# Side-chain mutations in a minibinder against a single-stranded DNA-binding protein

A phenylalanine flanked by arginines along a β-strand marked the binding site on the target, a single-stranded DNA-binding protein from Actinomycetota. All structures and binding outcomes described here were computed, not measured.

Target sequence: MATQGKVDGDAKLANEVRLIGRISQEPESRELPSGDTIWTFRVVVPRAPAAVRPHQSVDALECVVWSGRLKRFVRTWHAGDVVEVSGQLRRRFYRAGGAAVSRVEVEVSSGRVIRRATSG

Starting 88-residue minibinder: MKKVYRNYIVGTEYQGLKLRIRISISKDSKGKLSFELTVPLVLVDERMDKIPNEFAEKMAKAKSFEEMEKIAEEYKKKFNEYLKEKFQ

This is the structural model for those sequences.
Amino acid sequence: MATQGKVDGDAKLANEVRLIGRISQEPESRELPSGDTIWTFRVVVPRAPAAVRPHQSVDALECVVWSGRLKRFVRTWHAGDVVEVSGQLRRRFYRAGGAAVSRVEVEVSSGRVIRRATSG
Amino acid sequence: MKKVYRNYIVGTEYQGLKLRIRISISKDSKGKLSFELTVPLVLVDERMDKIPNEFAEKMAKAKSFEEMEKIAEEYKKKFNEYLKEKFQ
Repeated sequence: MATQGKVDGDAKLANEVRLIGRISQEPESRELPSGDTIWTFRVVVPRAPAAVRPHQSVDALECVVWSGRLKRFVRTWHAGDVVEVSGQLRRRFYRAGGAAVSRVEVEVSSGRVIRRATSG
Repeated sequence: MKKVYRNYIVGTEYQGLKLRIRISISKDSKGKLSFELTVPLVLVDERMDKIPNEFAEKMAKAKSFEEMEKIAEEYKKKFNEYLKEKFQ
């Protein structure tokens, strides 16, 4: 079966991710080689009962925020908050330890806090 | 020493989906070279497996910012040609 070099006009592409989960650590800012500042955080999502394994009951997904408006919201988010985020999967390549590595991340296009962590 | 950087962006929109490829390169004040390439995962075919990996391997071995600029310019063209061929 040969793979076409061009997307078929009838093919439909989709790249949509929606996550509802708990932020595992405080969102952090990171300066990119571009000079841009982005914000990153990790969302922990419970696995469906059929996918739960010993010592593996959740999935953790890295999220990246580029939008200035979204950055302002994310700065007010904290570890333990339950959030809903939507976005697209992106693959990021960079240098680490003298070699090229890559990671898959969610580039967030929208999000909100569903429940704030109890501050005590 | 002064930090320098360059950004290269190519992209298109297909059926409402924004397909953006970003290349960033930099040299910090201590002379450390860095790069980043970001691609959407929907760009999956044989060429989109090979082109990003080839780019990343060359960038990881680059020894100067000028070499990184040459690689970035070359691959900006390759990514742009890929997007035009695939989505035009």

The binder's third strand paired with the target strand carrying that phenylalanine, F93, and its first helix covered the ring. Other binder residues met the target's P33 loop and its N-terminal segment around V7 and L13. Each design was made from the running best, initially the starting sequence, and compared with it.

## The binder's sheet and the helix beside it

L17->F/R22->A/N53->L was a far poorer predicted binder. Originally, L17 lay against target L13, R22 met target W66 and formed a salt bridge with target E107, and N53 grazed target F93. The mutant could not be placed reliably. Losing the arginine's reach and charge may have mattered, but its effect was not isolated.

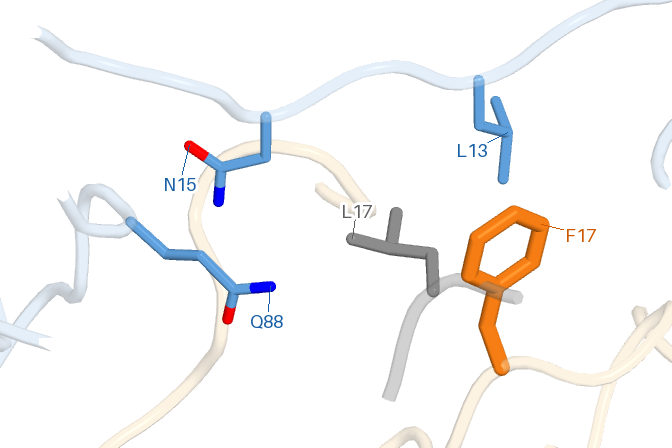
L17->F laid onto the earlier pose near target L13, N15 and Q88, with the old side chain gray, the new one orange and target residues blue. In every panel, a dashed line is a polar contact in that particular model; the text follows the consensus of the predictions, so the two can differ.

L37->T/E57->S/F87->I was a comparable predicted binder. In the third strand, threonine kept leucine's backbone hydrogen bonding and packing with target F93, while helix position 57 stayed marginal to target A100. I87, in the second helix, gave up contact with target V7 and L13, although new contacts elsewhere, including binder V42 with target L13, may have compensated.

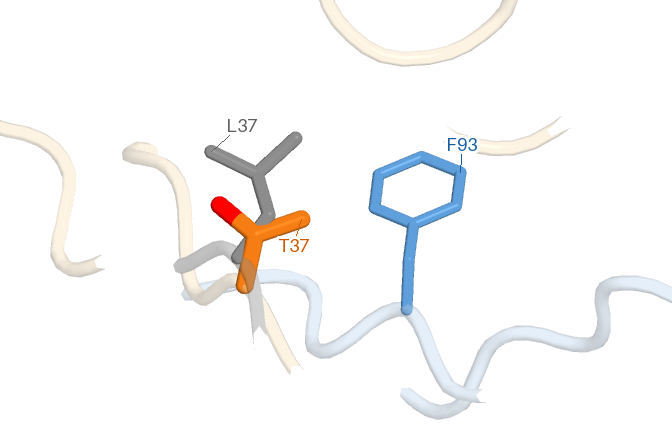
L37->T beside target F93.

R20->V/F35->W/F87->Y gave a poorer predicted binder. Second-strand position 20 lost its backbone hydrogen bond to target R90, and Y87 only brushed target V7 and L13. In the third strand, W35 reached target A100, but binder A56 and A60 lost their packing against the target. The cause could not be assigned to one mutation.

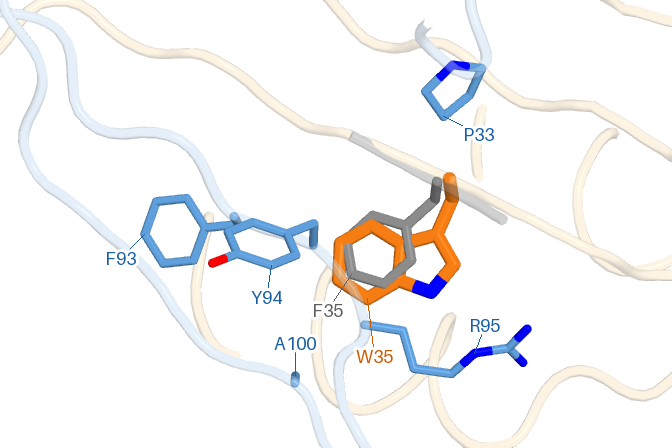
F35->W among target P33, F93, Y94, R95 and A100.

With K61->M, the design was neither a better nor a poorer predicted binder. Both side chains at this first-helix position scarcely reached target R95, which suggested that the charge there mattered little. The starting sequence remained the running best.

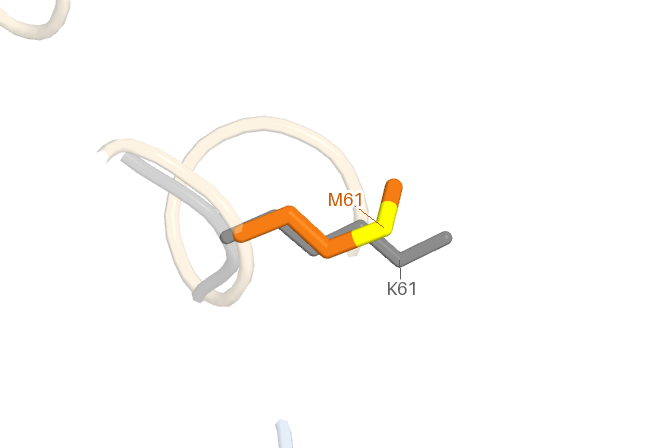
K61->M, with no target residue close enough to be drawn.

## Around target R91 and F93

L41->M produced a better predicted binder and became the running best. In the loop after the third strand, both residues hydrogen-bonded backbone to backbone with target L89 and nestled against target L89, R90, R91 and V104. Binder D49 gained a salt bridge with target R91, while binder V42 left target N15. Flexible, unbranched methionine may have fitted this largely aliphatic surface more closely, though its unchanged partners did not establish that.

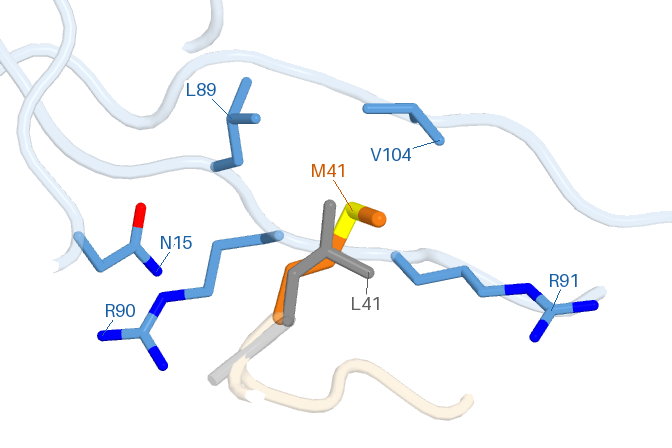
L41->M among target N15, L89, R90, R91 and V104.

D49->E was about as good a predicted binder as the running best and was not retained. The longer acid in the first helix lost the salt bridge with target R91, implying that this bridge was not the main benefit of M41.

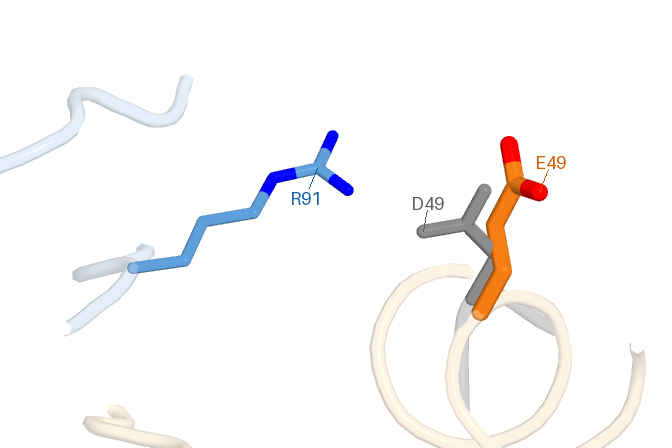
D49->E near target R91.

P52->V made a far poorer predicted binder. Valine still touched target F93 from the first helix, but binder F35 lost that ring, binder V39 lost its packing with target R91, and binder L33 lost a hydrogen bond to target R95. Proline's constrained backbone may have set a helix geometry that supported the neighboring strand.

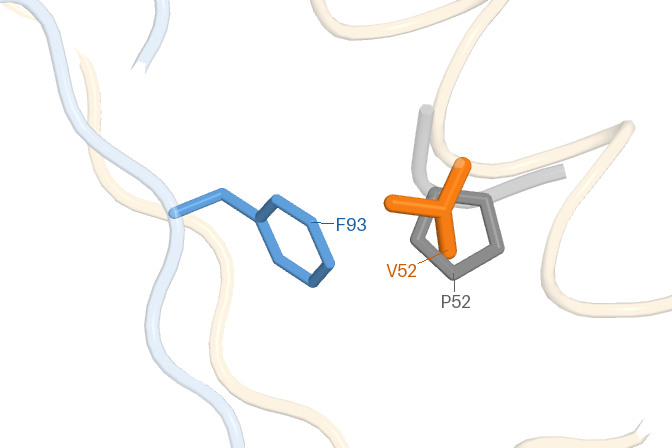
P52->V beside target F93.

## The flanks of the paired strands

Y5->H/A60->M/K86->E was a poorer predicted binder. H5 preserved the first strand's contact with target S34. M60 spread across target R95, G98, A99 and A100 but lacked alanine's backbone hydrogen bond to R95. In the second helix, E86 stayed paired with target V7 while releasing target G5 and K6. Binder F35 and A56 also left target F93, so several losses could have contributed.

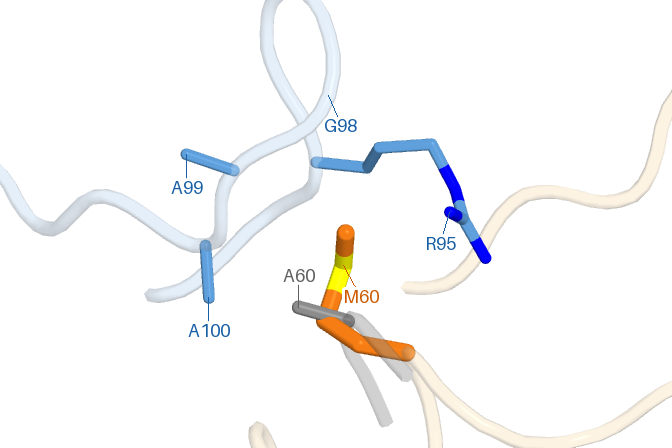
A60->M near target R95, G98, A99 and A100.

R22->K/S34->L/D49->P yielded a far poorer predicted binder. In the running best, R22 formed a salt bridge with target D36 and rested against target W66; lysine kept only the bridge. L34 made firmer contact with target P33, and P49 lost target R91. Since the bridge at 49 had proved dispensable, likelier explanations included proline disturbing the helix or the loss of arginine's flat guanidinium group beside the tryptophan.

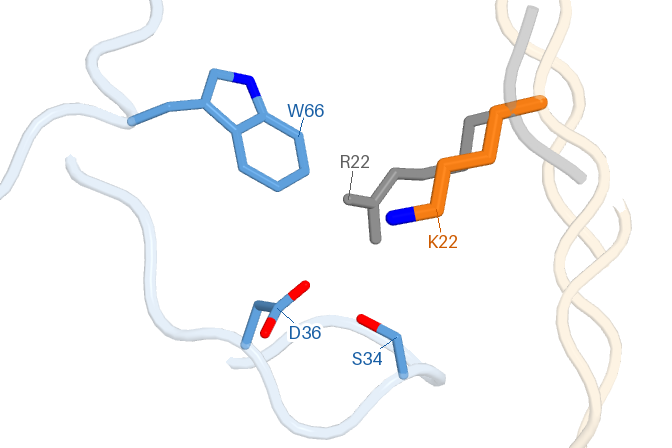
R22->K near target S34, D36 and W66.

L33->K/L37->I/D49->E was a poorer predicted binder. K33, in the third strand, lost the backbone hydrogen bond to target R95, and E49 had no stable partner. I37 remained paired with target F93, yet binder F35 and V39 lost packing with target F93 and R91, respectively, suggesting a looser fit along the strand.

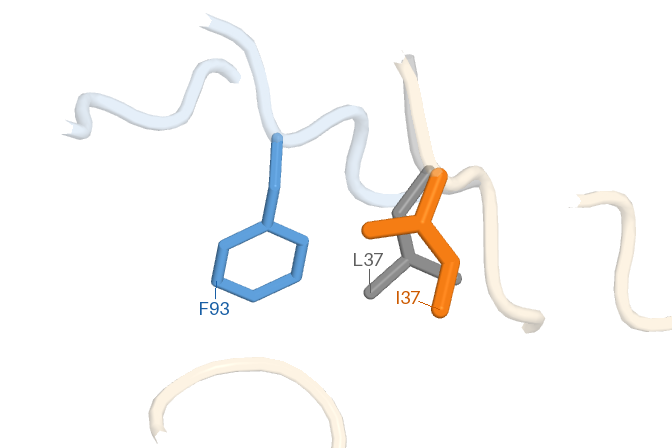
L37->I beside target F93.

Y14->F/L37->R/K61->L resulted in a far poorer predicted binder, with no dependable placement on the target. First-strand Y14 had touched target V7 and L13 and hydrogen-bonded to the backbone of target D8 and A11, and phenylalanine lacked the hydroxyl for such bonds. R37 introduced positive charge opposite an arginine-rich target strand. Either change could have hurt, whereas position 61 had been peripheral.

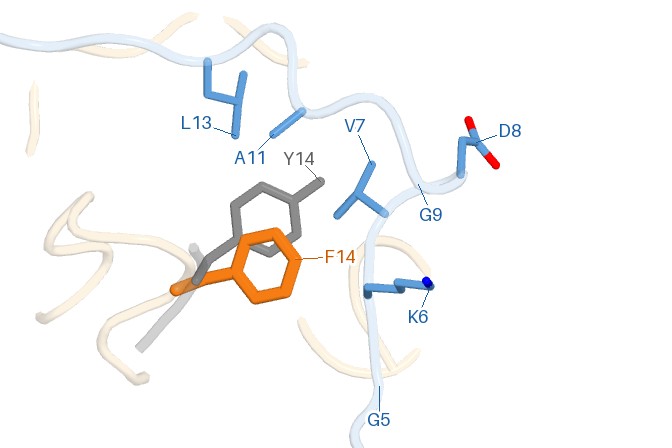
Y14->F with target V7, D8, A11, L13 and their neighbors.

## Between target P33 and R95

S24->G/F35->W/A60->N was a better predicted binder, and all three mutations joined M41 in the running best. Second-strand position 24 remained at the fringe of target P33 and S34. The larger W35 ring kept target F93, Y94 and R95 and added A100, while N60 lay against target R95 and left A99 and A100. Binder K3 gained a salt bridge, and Y5 a hydrogen bond, with target E31. Removing the serine side chain may have let the sheet settle there, but no mutation was isolated.

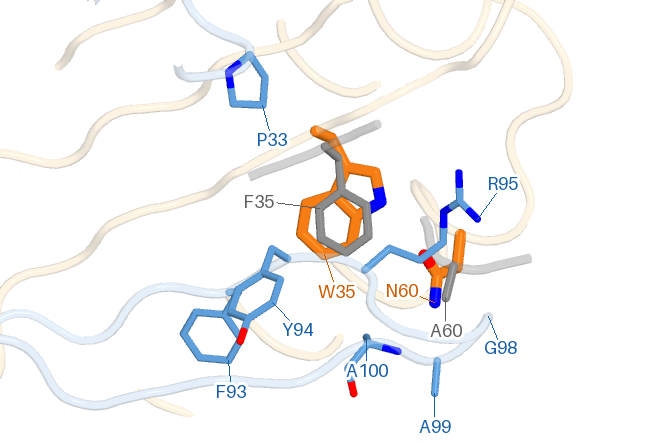
F35->W/A60->N near target F93, Y94, R95, A99 and A100.

L37->Q/D45->Y/F87->L made a far poorer predicted binder whose bound arrangement was uncertain. L37 had contacted target F93 and F87 had contacted target L13, while loop residue D45 had no regular partner. Together with the arginine result, this suggested that long polar side chains suited position 37 badly, although neither was tested alone.

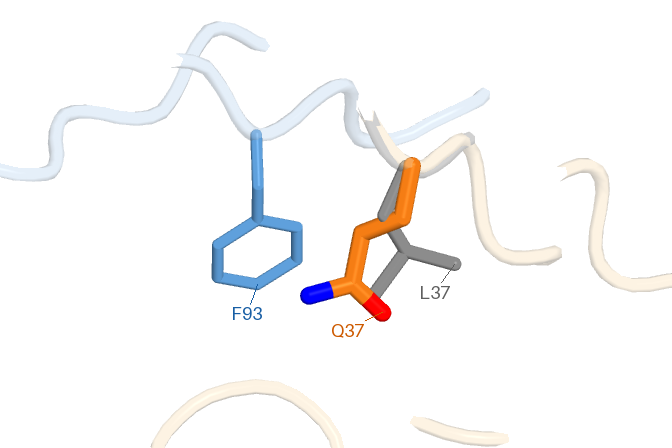
L37->Q with target F93.

E36->H left an equivalent predicted binder and was not kept. This third-strand position exchanged its salt bridge and packing with target R92 for contact with target L32, still touching target P33. The new packing may have offset the lost charge pair.

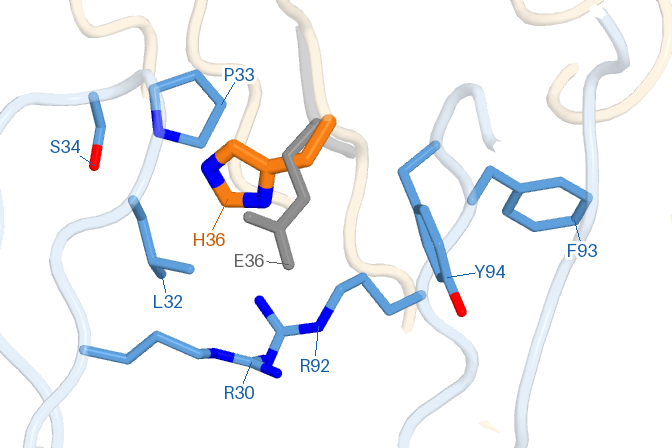
E36->H near target R30, L32, P33 and R92.

The reversion W35->F was a similarly good predicted binder, so W35 stayed. Phenylalanine lost target F93 and A100, while binder A56 regained target F93. Tryptophan alone therefore seemed unlikely to explain the gain from S24->G/F35->W/A60->N.

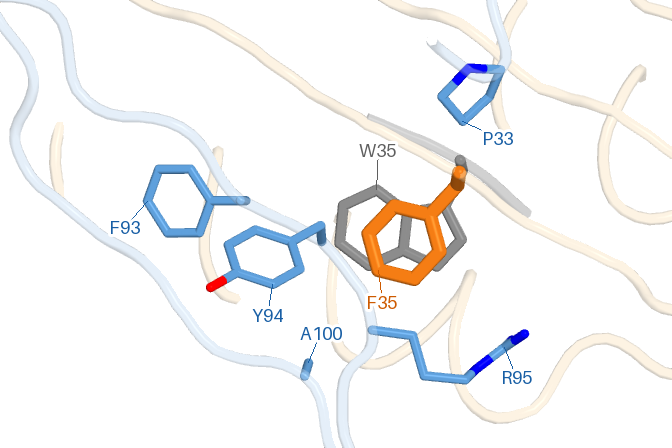
W35->F among target P33, F93, Y94, R95 and A100.

## The binder's outer strands

Y14->W/D45->Q/P52->V was a far poorer predicted binder, and it shifted on the target. W14 lost tyrosine's hydrogen bonds to the backbone of target G9 and A11 and its contact with target L13. V52 lost target F93, and position 45 remained unengaged. P52->V had been damaging alone, so the tryptophan's share was unclear.

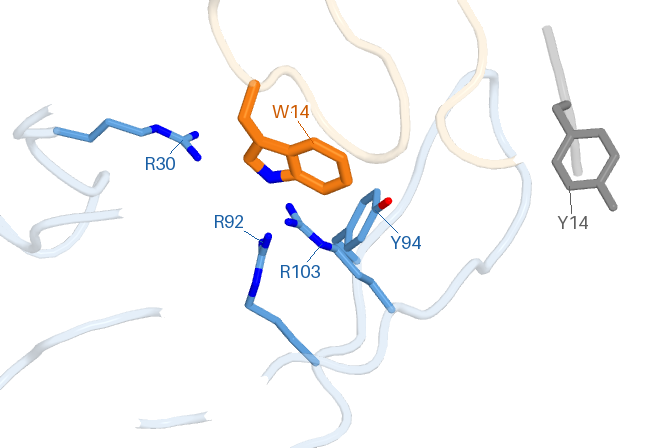
Y14->W, with the old binder laid onto the new pose, near target R30, R92, Y94 and R103.

R6->E gave a poorer predicted binder. This first-strand position only skirted the target's P33 loop with either charge, so direct contacts did not explain the result. The effect may have been indirect, as binder Y14 lost its bond to target A11, and binder V42 and V44 left target L13.

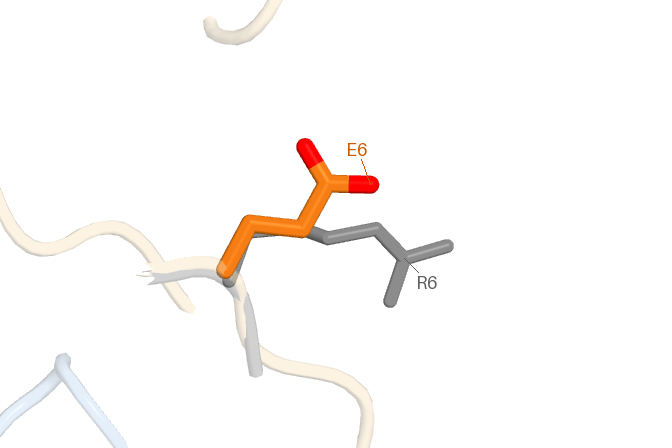
R6->E, with no target residue near enough to be shown.

E36->H/T38->S/N60->M was a better predicted binder and was retained. H36 again traded target R92 for L32. In the same strand, S38 replaced threonine's packing against target R90 with hydrogen bonding, and M60 extended from target R95 to the nonpolar A99 and A100. Because H36 alone had been neutral, the gain plausibly involved S38, M60 or the combination, although M60 had also appeared in a poorer design.

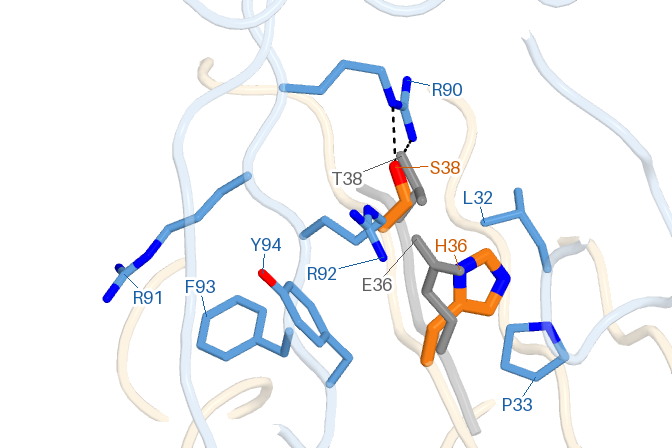
E36->H/T38->S near target L32, P33 and R90 through Y94.

## The interface as a whole

The best design carried S24->G/F35->W/E36->H/T38->S/L41->M/A60->M and was a far better predicted binder than the start, with a confidently modelled interface.

Final sequence: MKKVYRNYIVGTEYQGLKLRIRIGISKDSKGKLSWHLSVPMVLVDERMDKIPNEFAEKMMKAKSFEEMEKIAEEYKKKFNEYLKEKFQ

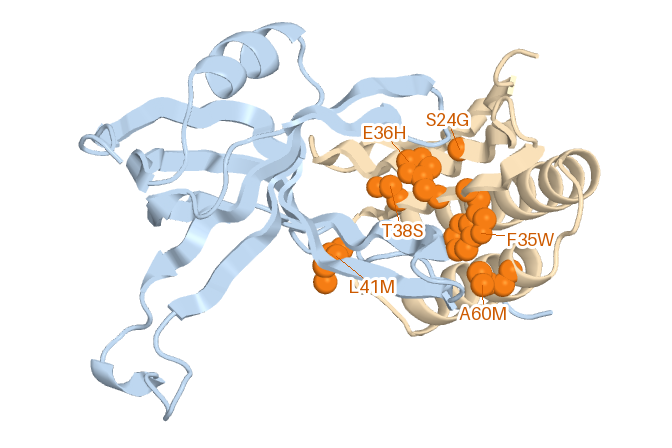
The final complex, with the target pale blue, the binder pale orange and side chains that differ from the start as orange spheres.

The predictions favored backbone pairing of binder positions 37, 39 and 41 with target F93, R91 and L89. The clearest side-chain preferences, each tested alone, were methionine over leucine at 41, proline over valine at 52, and arginine over glutamate at 6. Position 35 accepted phenylalanine or tryptophan, 36 accepted glutamate or histidine, and the salt bridge at 49 was dispensable.

Less directly, the predictions favored leucine or threonine at 37, Y14 for hydrogen bonding to the target's N-terminal backbone, and R22 beside target W66. Glycine at 24, serine at 38 and methionine at 60 were favored only as parts of combinations. Long polar residues at 37, proline at 49 and replacements of binder Y14 or R22 appeared only in far poorer predicted binders, making them changes to avoid, although their individual costs remained unresolved.